# Reshaping a nanobody against a Capnocytophaga TonB-dependent receptor

The target, a Capnocytophaga TonB-dependent receptor or possibly one domain of it: MFVQCKDVNARERDACFYDFFSQYIKQSILKSPYKELEGEATLLFSVEKDGSVALVRCVASSLYIRKEVQRTMDQFPKLIPAQQWGKPVRYFYRCRIRLN

The starting binder, a 125-residue nanobody: QVQLVESGGGLVQTGGSLRLSCAASGRTSSLYDMGWFRQAPGKEREFVSSIDLDYGDTFYANSVKGRFTISRDNAKNTVYLQMNSLKAEDTAVYYCAAGTPYDFNLNSPSNYQYWGQGTQVTVSS

The site on the target includes helix residues D14, F17 and Y18 and strand residues T42, L44, V56, R57, V59 and Y91 through R96. It mixes greasy and aromatic surface with positively charged arginines. Residues are numbered sequentially along each chain, not by an antibody scheme. All structures and effects here come from computed comparisons, not measurements.

## Y32W

My colleague thinks Y32W binds more poorly than the starting nanobody. Is that so?

Yes, the prediction agrees, so the starting design stays. In CDR1, tyrosine only grazes the target's R94, and tryptophan grazes R94 and R96. Binder F104 gains aromatic contacts, but binder P101 loses its backbone hydrogen bond to R94. The larger ring may unsettle neighbouring loops.

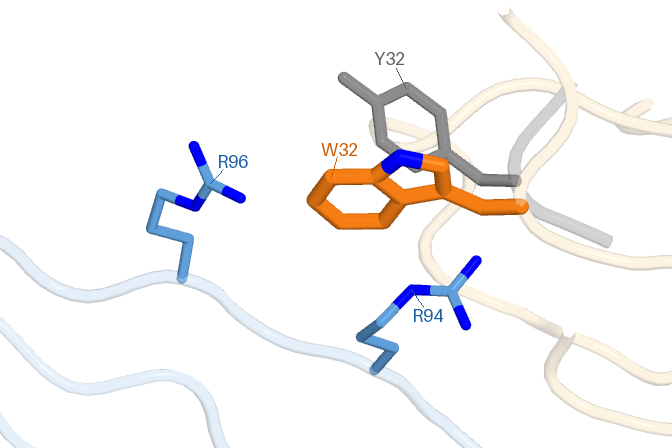
Y32W near target R94 and R96, with the old side chain gray, the new one orange and target residues blue. In every panel, a dashed line is a polar contact in that particular model; the text follows the consensus of the predictions, so the two can differ.

## Y102D+D103V

Does Y102D+D103V help or hurt?

It is predicted to help, and both substitutions are carried forward. In CDR3, Y102 hydrogen-bonds to the target's T42 and R94 and lies against R96, while D103 touches target Y18 and bonds to R96's backbone. Afterwards, D102 has no lasting contact and V103 only brushes R94. Binder F104 gains contact with target Y18 and Y93, so the loop may sit better, though neither substitution can take the credit alone.

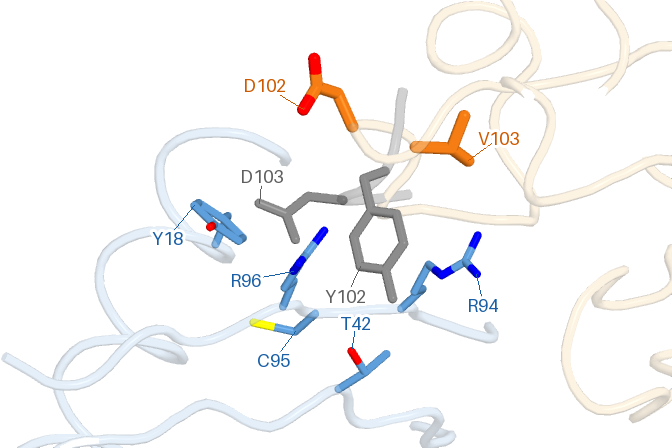
Y102D+D103V with target Y18, T42, R94, C95 and R96.

## T100G

Is T100G good or bad for binding?

Good, by prediction, and it joins the best design so far. Neither residue at this CDR3 position keeps contact with the target, and binder D33 even loses its salt bridge to target R94. The contacts don't explain the gain; glycine may let the loop bend more comfortably.

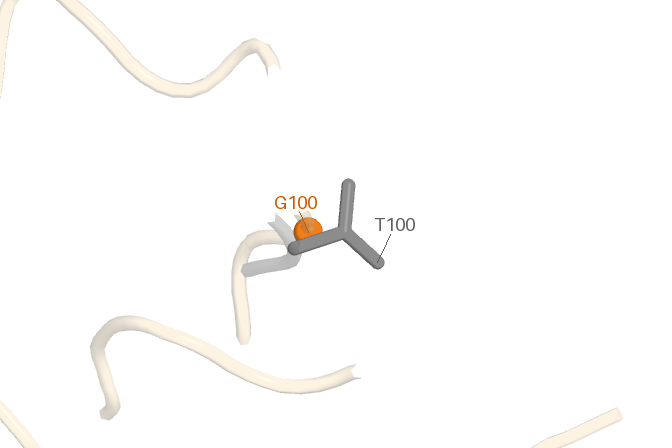
T100G, with no target residue close enough to draw.

## D33T

Is the D33T variant worth synthesizing for tighter binding?

Probably yes: it is predicted to bind better, and is kept. This CDR1 aspartate no longer holds the target, and threonine makes no stable contact either. Removing an unpaired charge may be the benefit.

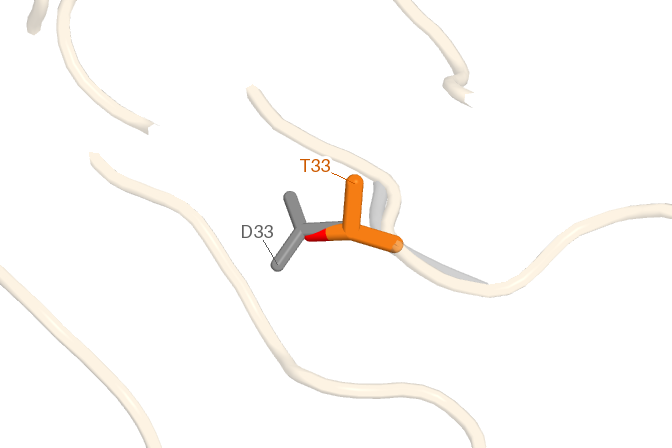
D33T, with no target residue near enough to show.

## D52Y

Does D52Y disrupt association with the target?

Yes, severely in the model, so D52 stays. This CDR2 aspartate touches the target's L44 and forms a salt bridge with R94. Tyrosine touches both but has no charge, and binder D54 loses its own bridge to R94. That arginine seems to need its acidic partners.

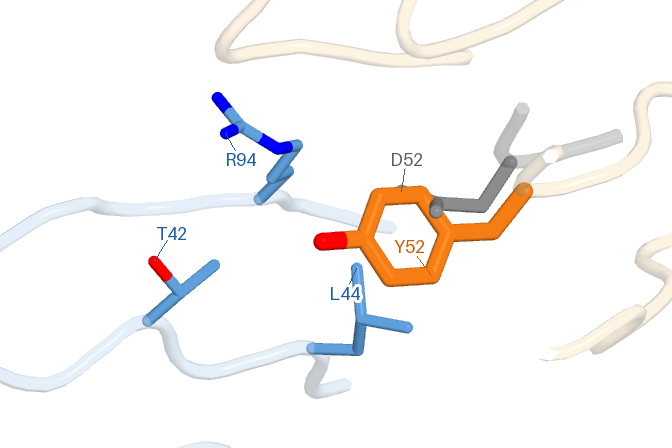
D52Y beside target T42, L44 and R94.

## V103D

Would V103D bind more poorly than the best design so far, as my colleague suspects?

Yes, far more poorly by prediction, and valine stays. Either side chain only skims the target's R94, so direct contacts explain little. This reversal isolates position 103 and suggests valine contributed to the earlier paired gain, perhaps because a charge is poorly accommodated here in CDR3.

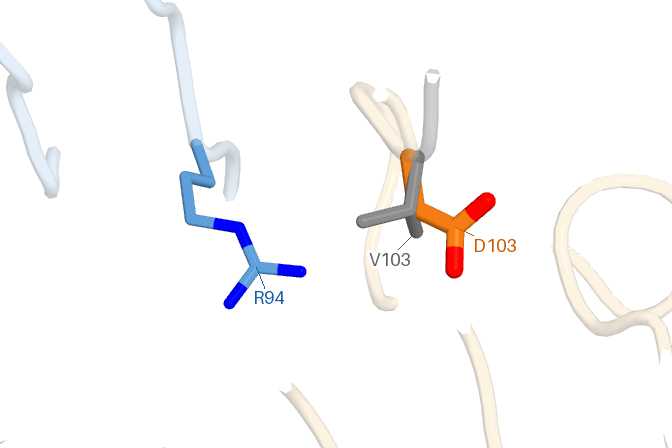
V103D near target R94.

## L106Y

Does L106Y help or hurt?

It hurts predicted binding and is dropped. In CDR3, L106 pairs its backbone with the target's F92 and nestles against F92 and Y93. Tyrosine keeps all this and reaches R94, but binder F59 loses contact with target L44. The ring may crowd its neighbours.

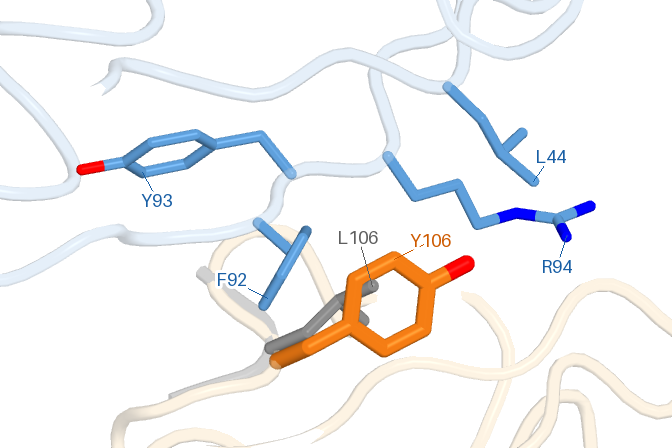
L106Y among target L44, F92, Y93 and R94.

## F104Y+L106K

Good or bad for binding: F104Y+L106K?

Very bad, as modelled, and neither is kept. In CDR3, F104 sits among the target's F17, Y18, Y93 and C95, with L106 against F92 and Y93. The variant has no reliable placement, so its contacts are unknown. Adding a hydroxyl and a charge to this greasy patch is plausibly costly, but the blame can't be divided.

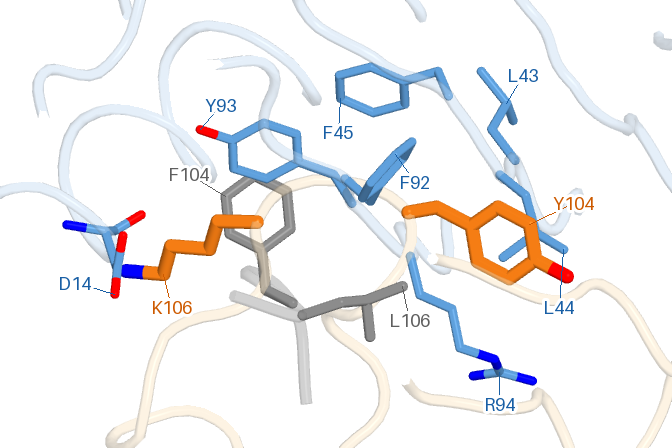
F104Y+L106K laid onto the earlier design's pose, near target D14, L44, F45, F92, Y93 and R94.

## F59H+F104L

Is F59H+F104L worth making if I want tighter binding?

No, it is expected to bind worse and is set aside. In CDR2, F59 spans the target's L44, V56 and F92, whereas histidine touches only F92. At binder position 104, leucine keeps target Y18, Y93 and C95 but trades F17 for D14. Either loss of hydrophobic contact could be responsible.

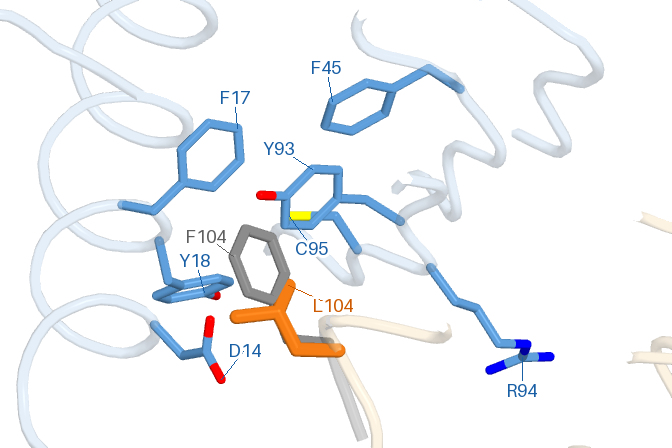
F104L, one of the pair, among target D14, F17, Y18, Y93 and C95.

## D57E

Does D57E disrupt the association?

No, predicted binding is about the same, and D57 stays. Both acids at this CDR2 position touch the target's L44 and form a salt bridge with R57. The longer glutamate also reaches V56, to no evident benefit.

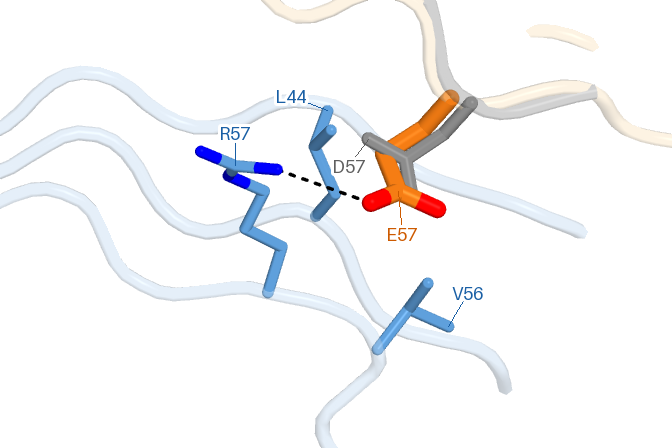
D57E with target L44, V56 and R57.

## F59Y

My colleague expects F59Y to weaken binding. Does it?

No, computed binding is comparable, and F59 remains. Tyrosine keeps the contacts with the target's V56 and F92 while losing L44. A six-membered aromatic ring seems to serve here with or without a hydroxyl.

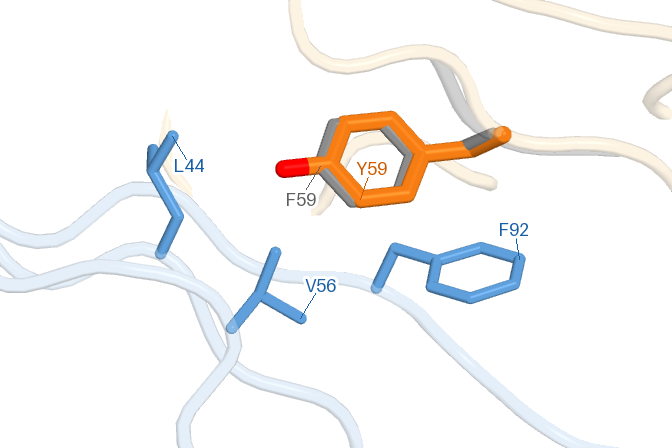
F59Y against target L44, V56 and F92.

## F104Y

Does F104Y alone help or hurt?

It hurts greatly in the prediction and is rejected. Tyrosine keeps the backbone bond to the target's R94 and the contact with Y18, but leaves F17, Y93 and C95 and touches A15 instead. The pocket apparently cannot accommodate the hydroxyl. This may also be enough to explain the poor showing of F104Y+L106K.

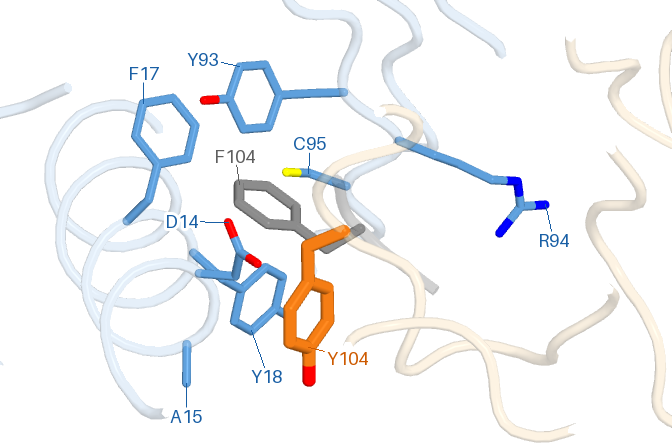
F104Y with target A15, F17, Y18, Y93, R94 and C95.

## V103L

Is V103L good or bad for binding?

Neither, according to the model, so valine stays. Leucine, like valine, only brushes the target's R94, while binder F104 picks up target F45. Given the aspartate result, nonpolar character seems to matter more than exact size.

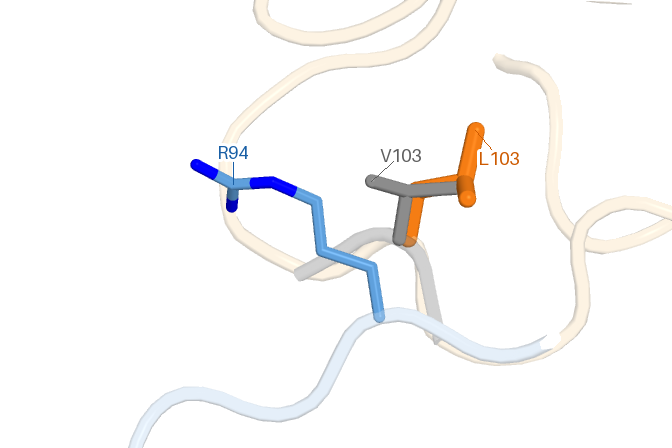
V103L near target R94.

## Y32F

Is Y32F worth synthesizing for a tighter hold?

Probably not; predicted binding looks unchanged, and Y32 stays. In the best design so far, this tyrosine rests against the target's R94 and R96. Phenylalanine retains only R94, suggesting that the hydroxyl and the R96 contact add little.

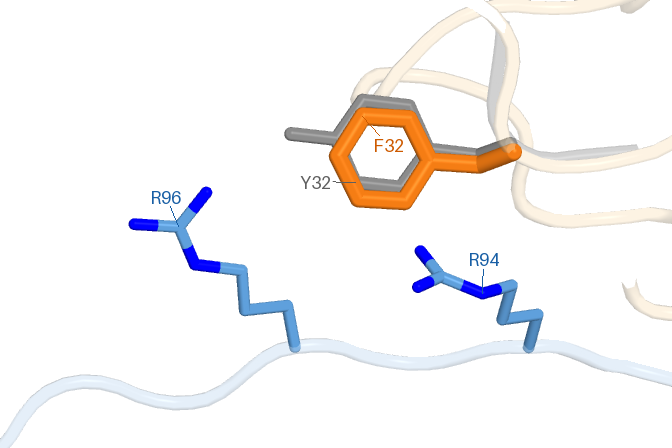
Y32F beside target R94 and R96.

## Y32D

Does Y32D interfere with association?

No, modelled binding is much the same, and the substitution is not adopted. Aspartate replaces the ring's contacts with salt bridges to the target's R94 and R96, still lying against R94. The cost of stripping water from these charges may cancel their attraction.

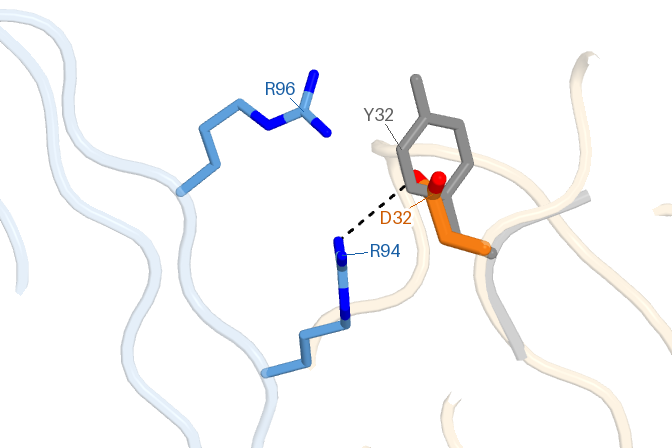
Y32D with target R94 and R96.

## Y32N

Is my colleague right that Y32N binds more poorly?

No, the prediction is comparable, and tyrosine remains. Asparagine touches the target's R94 but not R96. Neither a ring nor a charge appears necessary at this spot.

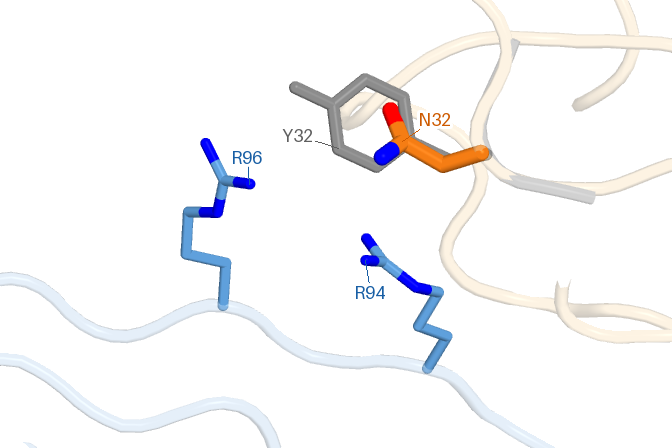
Y32N near target R94 and R96.

## F104W+N105Y

Does F104W+N105Y help or hurt?

It is predicted to hurt badly and is discarded. Tryptophan touches the target's Y18 and R94 but loses F17, Y93 and C95, probably being too large for the pocket. Next door in CDR3, tyrosine keeps N105's contacts with target D14, Y91 and Y93, but its hydrogen bond goes to D14's backbone. Binder N111 loses its bond to D14. Either substitution could contribute.

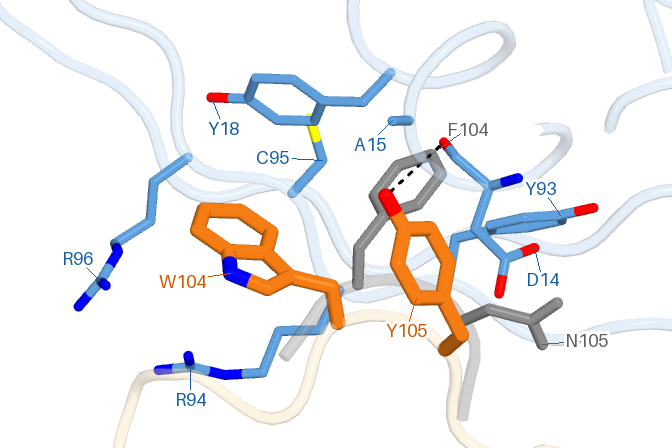
F104W+N105Y among target D14, A15, Y18, Y93, R94 and C95.

## Y32R

Good or bad for binding: Y32R?

Neither, by prediction, so Y32 stays. Arginine loses the contact with the target's R96 and lies against R94 despite their like charges. The flexible side chain may let water screen the repulsion.

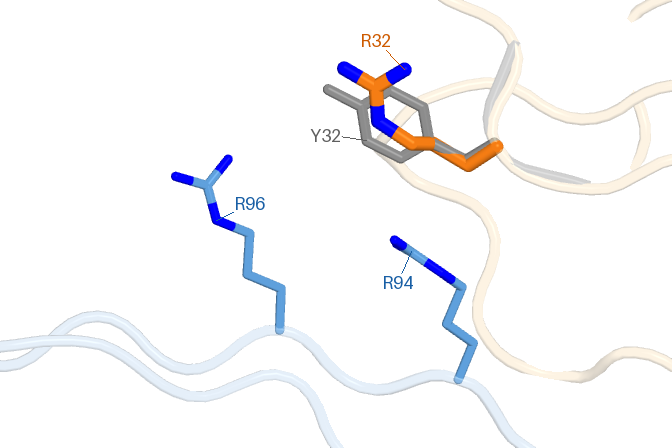
Y32R beside target R94 and R96.

## What this target wants

The best design overall carries D33T+T100G+Y102D+D103V. It is predicted to bind far better than the start, with a confidently modelled interface.

Its sequence: QVQLVESGGGLVQTGGSLRLSCAASGRTSSLYTMGWFRQAPGKEREFVSSIDLDYGDTFYANSVKGRFTISRDNAKNTVYLQMNSLKAEDTAVYYCAAGGPDVFNLNSPSNYQYWGQGTQVTVSS

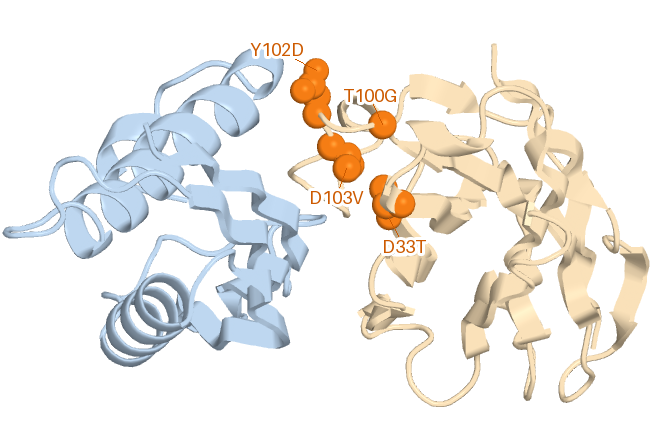
The final complex, with the target pale blue, the binder pale orange and side chains that differ from the start as orange spheres.

The predictions favor a CDR3 that pairs its backbone with the target's strand, binder F104 to target R94 and binder L106 to target F92. Position 104 does best as phenylalanine, set among target F17, Y18, Y93 and C95, and leucine beats tyrosine at 106. Binder N105 and N111 hydrogen-bond to target D14, though neither was tested alone.

In CDR2, the predictions favor acids facing the arginines: binder D52 and D54 at target R94, and aspartate or glutamate at binder 57 for target R57. Phenylalanine or tyrosine at binder 59 covers target V56 and F92.

Positions with little direct contact matter too: the model prefers threonine at binder 33, glycine at 100, and valine or leucine at 103. Binder position 32 tolerates varied chemistry, although tryptophan fared worse in the starting design.

For predicted binding, avoid a hydroxyl or extra bulk at binder 104, aspartate at 103, and trading the charge at 52 for a ring.